# Side-chain requirements of a minibinder against an ArsR family regulator

The binder covers a largely hydrophobic surface on an ArsR family transcriptional regulator from the Rhizobium/Agrobacterium group. This surface joins the target's N-terminal region to a helix much later in its sequence. All structures and binding outcomes described here are computed rather than measured.

Target sequence: MIDIDASSTLLAAVANPHRLTIVLLLCERELCVTDIYEAIGLDQSAVSQHLRRLRDAGVVKTRKHMQLVFYRCENVAVKSLIDTLKELFPSLEPPRLRNEANIELRATVHGISAVRS

Starting 68-residue binder: SSSSERRLEALKRIVRRVLEAMAAEDDGDEDEEGEEDEEIEEAADALAKDLLEEFKENGLFPEFFEDE

Modelled complex:
Amino acid sequence: MIDIDASSTLLAAVANPHRLTIVLLLCERELCVTDIYEAIGLDQSAVSQHLRRLRDAGVVKTRKHMQLVFYRCENVAVKSLIDTLKELFPSLEPPRLRNEANIELRATVHGISAVRS
Amino acid sequence: SSSSERRLEALKRIVRRVLEAMAAEDDGDEDEEGEEDEEIEEAADALAKDLLEEFKENGLFPEFFEDE
């Protein structure tokens, strides 16, 4: 049985430039909201609103560790969407992370593995 | 024929992949054999048209729309 409403919600959530960028980042690693807004150049409340819409649509999930909330993308349908978009738009890439050293330190402290291909 | 038709077919491919992935993630409630493919195609057509409007309204992939 196909859940058209759930699929529509997922597609609409990703069909936004900022949210698509967030998804591209989270397909590579777990990040907290600070890491995300620094990468995108939006203020924290705007990023938090985008993350809420992605979470409510089932695109990303959260994990709490030591007072931080980390976001990750585990959704197979979202990964299929990203793969197909990369086929259509081969230059589609996540933005460069300016704070890579701090992100790697945070990942070590919070037991996060980078998912890189 | 038209560039609009080509864009719609590309978006249908995207939507079909998403629908298939979400259907496989569903644990397989009792469903009717063989009708899922038609249901996917009908849903893909409807959702692809909506997605086309979302891409356009949000300025996503402007190169996709430039060769009108």
């Amino acid at each position: 049985m196909i859940d058209i409403d759930a699929s529509s919600t997922l597609l609409a959530a990703v069909a936004n430039p900022h949210r698509l960028t967030i998804v591209l980042l989270l397909c590579e690693r777990e990040l907290c909201v600070t890491d995300i807004y620094e990468a995108i150049g939006l203020d924290q409340s705007a990023v938090s609103q985008h993350l809420r819409r992605l979470r409510d649509a089932g695109v990303v999930k959260t994990r709490k560790h030591m007072q931080l909330v980390f976001y990750r993308c585990e959704n197979v349908a979202v990964k299929s969407l990203i793969d197909t978009l990369k086929e259509l738009f081969p230059s589609l890439e996540p933005p460069r992370l300016r704070n890579e050293a701090n992100i790697e330190l945070r990942a070590t402290v919070h037991g996060i593995s980078a998912v890189r291909s | 024929s038209s560039s609009s038709e080509r864009r719609l077919e590309a978006l249908k491919r995207i939507v079909r992949r998403v629908l298939e992935a979400m259907a496989a993630e569903d644990d397989g409630d009792e469903d009717e054999e063989g009708e899922e493919d038609e249901e996917i195609e009908e849903a893909a057509d409807a959702l692809a048209k909506d997605l086309l409007e979302e891409f356009k309204e949000n300025g996503l992939f402007p190169e996709f729309f430039e060769d009108e």

Binder helix 1 lies along target V76 to L88, helix 2 follows target I2 to P17, and the trailing loop reaches target L20, F89 and L92. Each variant is built on, and compared with, the best design so far, called the reference.

## The hydrophobic core and trailing loop

Per the model, I14F + L60M probably lowers affinity. In the reference, binder I14 sits among target L81, T84 and L88, while binder L60 covers target A15, N16, P17 and L20. The variant cannot be placed reliably, so crowding by the phenylalanine ring is only a possible explanation.

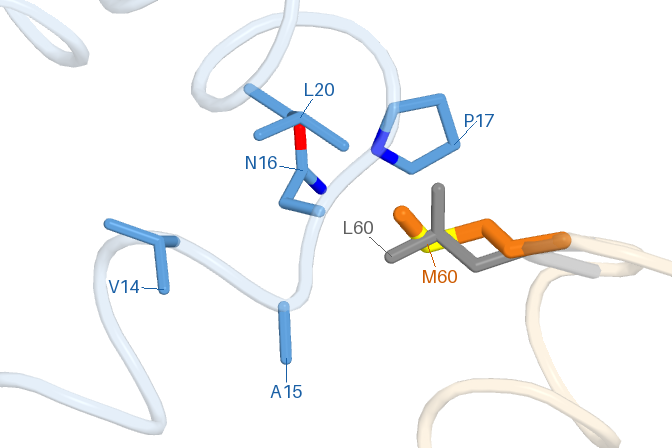
Binder L60M beside target A15, N16, P17 and L20, with the old side chain gray, the new orange and target residues blue. Throughout, dashed lines are the polar contacts of just the one model drawn; the description keeps to bonds found in a majority of the models.

One would expect A10N + F61M to bind much more weakly than the reference. Binder A10 originally meets target L88, and binder F61 nestles among target L20, L85, F89 and L92. No dependable complex emerges, but a polar amide and a lost aromatic ring could each suit this nonpolar patch poorly.

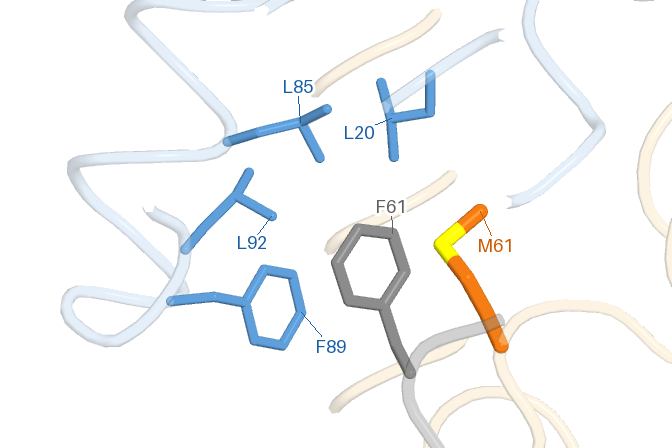
Binder F61M with target L20, L85, F89 and L92.

With N58L + F61V + E63I + F64M installed, the design is predicted to be a far inferior binder. Leucine cannot reproduce the hydrogen bond from binder N58 to the target A15 backbone, and the other mutations all replace residues touching target F89. The new arrangement is uncertain, and no single mutation can be blamed.

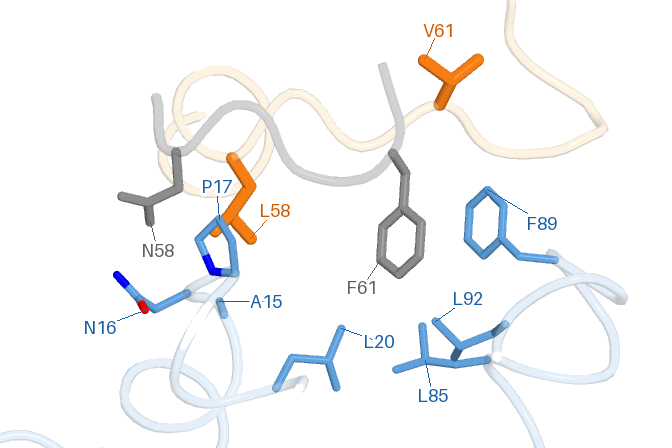
Binder N58L and F61V, laid onto the earlier design's pose, near target A15, P17, L20 and F89.

In silico, L47A + F64Y should lower affinity sharply. Binder L47 rests against target S8 and L11, and binder F64 against target F89. Alanine may leave a cavity, and tyrosine adds a hydroxyl to a nonpolar contact, although the variant yields no trustworthy structure to support either idea.

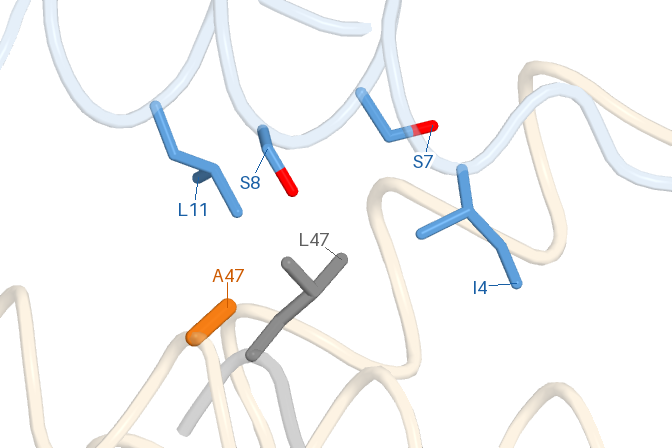
Binder L47A with target I4, S7, S8 and L11.

## The faces of the two binder helices

On a first computational look, I14T + A43I seems to help binding. Binder T14 keeps contact with target L81 but gives up T84 and L88, while binder I43 offers target I4 more hydrocarbon than alanine does. Elsewhere, binder R7 reaches target L88, binder L51 meets target L11, and binder R17 hydrogen-bonds to target S80. Binder V18 and A21 lose target L11 and A77, respectively. The gain may reflect this wider resettling, and the variant becomes the reference.

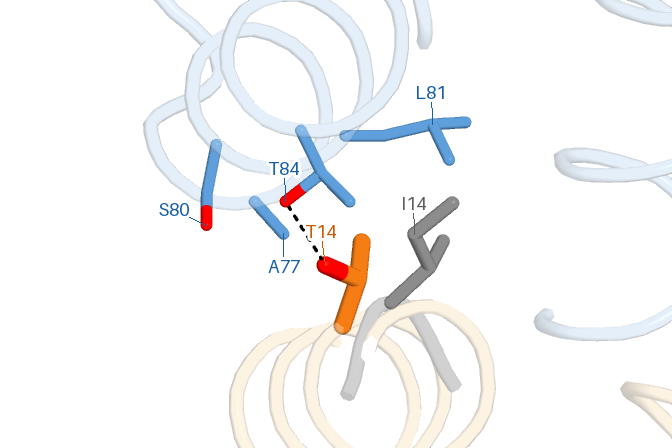
Binder I14T near target S80, L81 and T84, with the old binder laid onto the new pose.

The model suggests that E5R + L47Q reduces affinity. Binder position 5 makes no lasting contact in either form. Binder Q47 still touches target L11 and trades contact with target S8 for hydrogen bonds to S7 and the I4 backbone. Binder A21 regains target A77, but binder R17 loses its bond to target S80. New hydrogen bonds thus do not guarantee a better prediction.

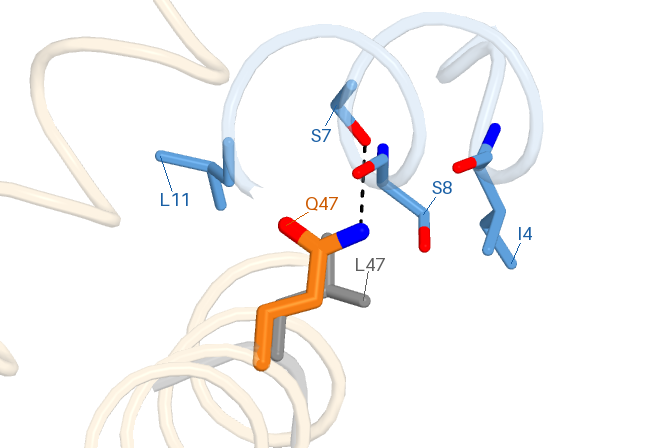
Binder L47Q with target I4, S7, S8 and L11.

The L11M + R13L + T14V + L47Q variant is expected to bind more tightly than the reference. Binder M11 grazes target L88, binder L13 newly meets target T84, and position 14 shifts from target L81 to T84. Binder Q47 again bonds to target S7. Binder R17 exchanges its bond to target S80 for a hydrogen bond and packing with T84 and a salt bridge with E87, while binder R7 and M22 lose target L88 and L10, respectively. Since L47Q also appears in the preceding variant, the helix 1 changes, or the absence of E5R, plausibly make the difference. All four mutations are carried forward.

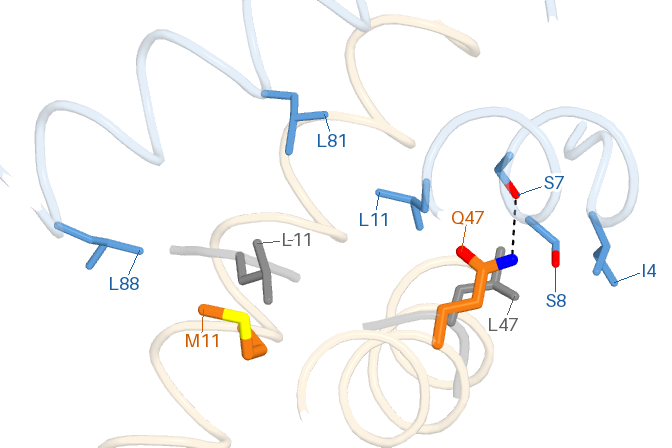
Binder L47Q and L11M with target I4, S7, L11, L81 and L88.

With E54M + E66K in place, the design is modelled as a superior binder. Binder E54 only brushes target A12 and A15, whereas methionine settles against both, and its nonpolar chain probably suits their methyl groups better than a carboxylate does. Binder position 66 stays out of steady contact, though its charge reversal could contribute. Both mutations join the reference.

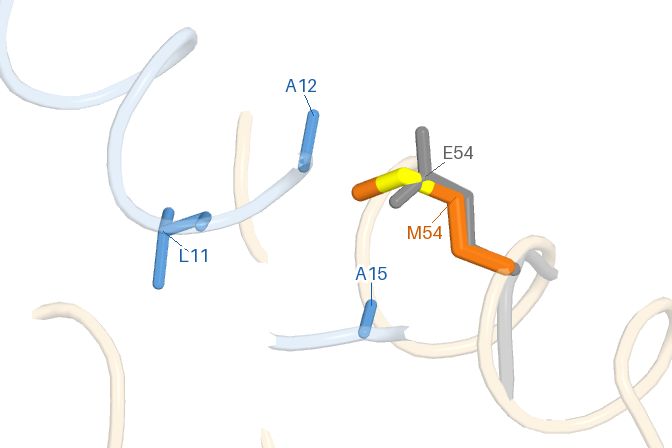
Binder E54M with target L11, A12 and A15.

## Polar contacts and their hydrophobic neighbours

By computation, R17N + M22Q + N58H + F61M should greatly reduce affinity. In the reference, binder R17 engages target S80, T84 and E87, and binder M22 lies against target A6, S7 and A77. Asparagine lacks arginine's reach and charge, and glutamine is more polar than methionine. The bond from binder N58 to target A15 and the aromatic packing of binder F61 are also at risk, but the variant's own contacts remain unresolved.

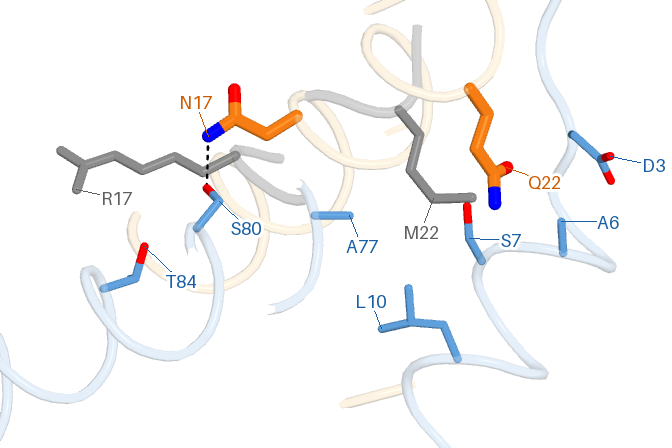
Binder M22Q and R17N with target A6, S7, A77, S80 and T84.

At first reading, M22W + L51Q seems to hurt predicted binding badly. Binder W22 keeps methionine's partners and adds target L10, while binder Q51 stays against target L11 and bonds to its backbone. Binder E25 gains target V76, but binder R17 loses its hydrogen bond to target T84, and binder Q47 leaves target L11. Tryptophan's bulk, or the cost of burying another amide, may outweigh the added contacts.

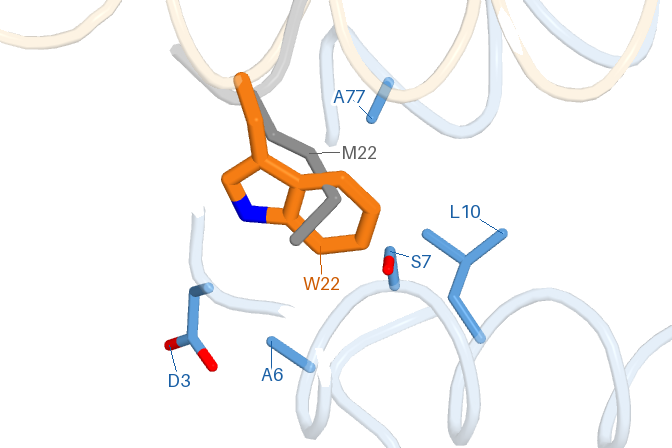
Binder M22W with target A6, S7, L10 and A77.

According to the model, R17A + E36Q + E39R + F61V probably lowers affinity substantially. Alanine cannot form the salt bridge to target E87, and valine is much smaller than the ring it replaces beside target F89. Binder E39 and, marginally, E36 originally touch target I2. With no reliable placement of the variant, these effects cannot be separated.

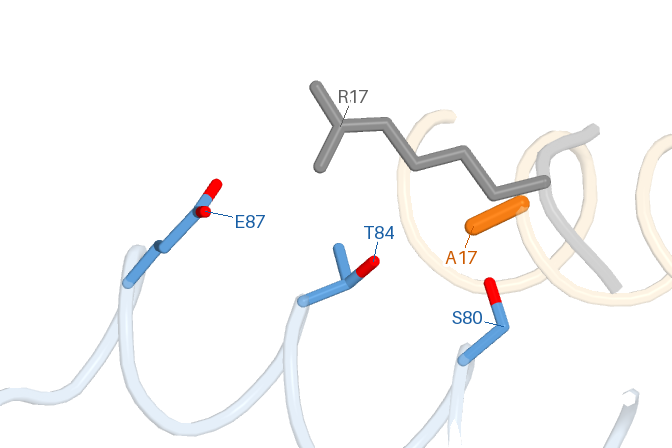
Binder R17A with target S80, T84 and E87.

## The rim and adjoining contacts

One would expect E42R + K56R to bind more tightly than the reference. Neither binder position holds a steady contact before or after, and the only addition is binder E25 against target V76. The contacts do not readily explain the gain. Both mutations are retained.

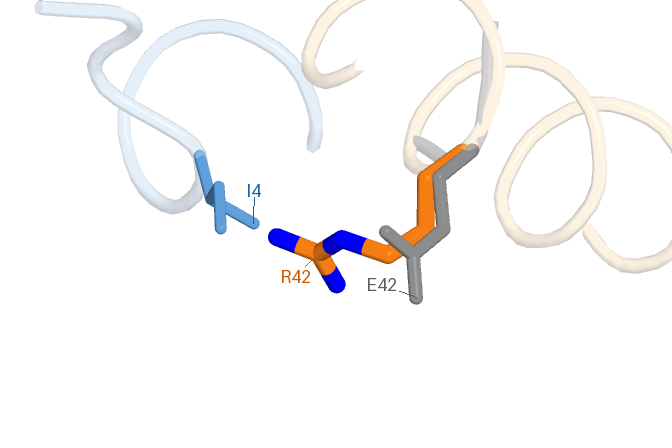
Binder E42R with target I4.

Carrying A21N + I43Y, the design is predicted to be an inferior binder. Binder N21 keeps target V76 and A77 and hydrogen-bonds to S80, but binder R17 loses its backbone bond to that serine, and binder E25 leaves target V76. Binder Y43 touches target I4 alone, whereas isoleucine also reaches I2. Either larger side chain may fit less well.

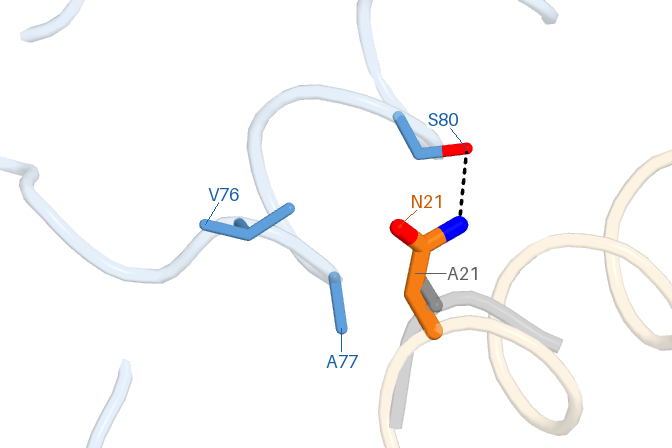
Binder A21N with target V76, A77 and S80.

In silico, D31Q + D45E should leave affinity essentially unchanged. Both binder positions lack persistent target contacts before and after, which fits the outcome, although binder V14 gains target L85. The reference stands.

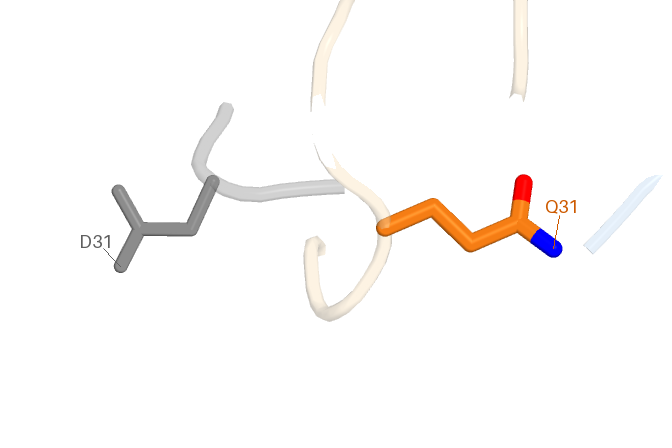
Binder D31Q, with the old binder laid onto the new pose and no target residue close enough to draw.

A first assessment of M11A + V14I + D31M + L60A points to weaker predicted binding. Binder A11 loses light contact with target L88 and F89, position 14 moves from target T84 to L81, L85 and L88, and position 31 remains unengaged. Binder A60 still meets target A15, N16 and P17, but binder F55 loses target L85. The alanines may thin the packing, or isoleucine may displace a neighbour.

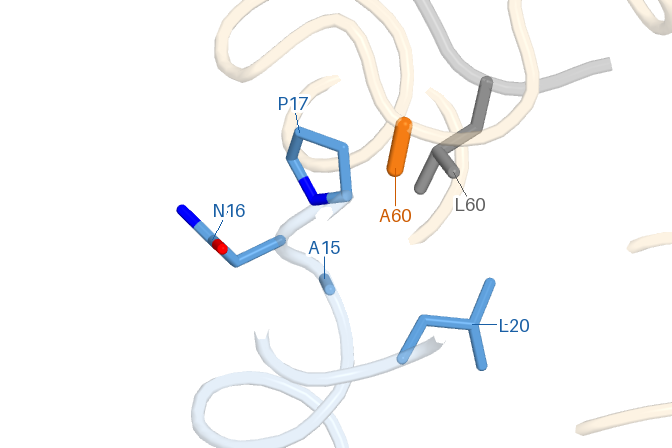
Binder L60A with target A15, N16, P17 and L20.

Per the model, D29S + D31Q probably does not alter affinity. These binder loop positions go from no stable contact to merely skimming target M1, presumably too lightly to matter. Neither mutation is kept.

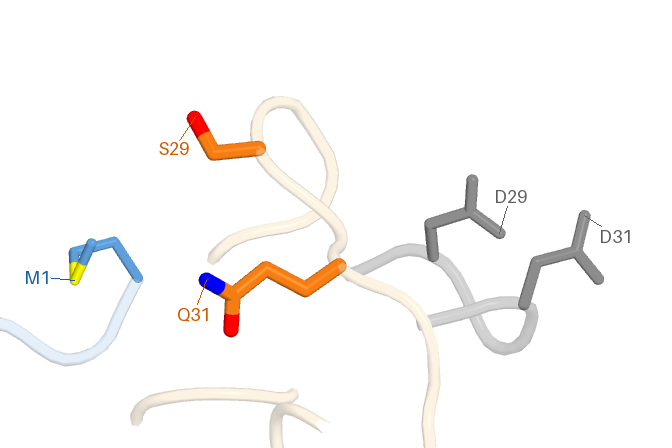
Binder D29S and D31Q near target M1, with the old binder laid onto the new pose.

## The interface as a whole

The best design carries L11M + R13L + I14V + E42R + A43I + L47Q + E54M + K56R + E66K and is predicted to bind far better than the starting design.

Its sequence: SSSSERRLEAMKLVVRRVLEAMAAEDDGDEDEEGEEDEEIERIADAQAKDLLEMFRENGLFPEFFKDE

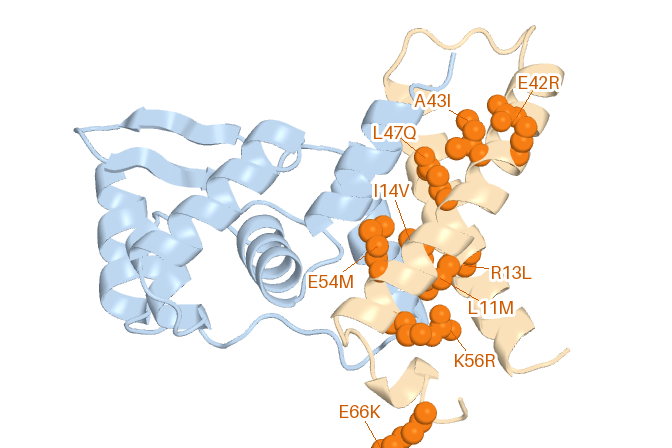
The whole final complex, with the target pale blue, the binder pale orange and side chains that differ from the start as orange spheres.

The predictions favor closely fitted hydrophobic side chains bordered by a few polar contacts, although every variant combines mutations, so individual preferences remain inferences. On binder helix 1, they favor compact A10, V14 and A21, nonpolar L13, V15, V18 and M22, and a long, positive R17 reaching target T84 and E87. On helix 2, they favor I43 against target I2 and I4, L51 against target L11, and M54 and F55 around target A15. Binder Q47, bonded to target S7, is acceptable in a suitable background. Toward the binder's C terminus, they favor N58 bonded to the target A15 backbone, L60 over target P17, and aromatic F61 and F64 beside target F89.

The predictions argue most consistently against replacing binder F61, since every variant that does so fares far worse. They also discourage shortening binder R17, introducing bulky rings at 14, 22 or 43, truncating 47 or 60 to alanine, and placing amides at 10, 21, 22 or 51.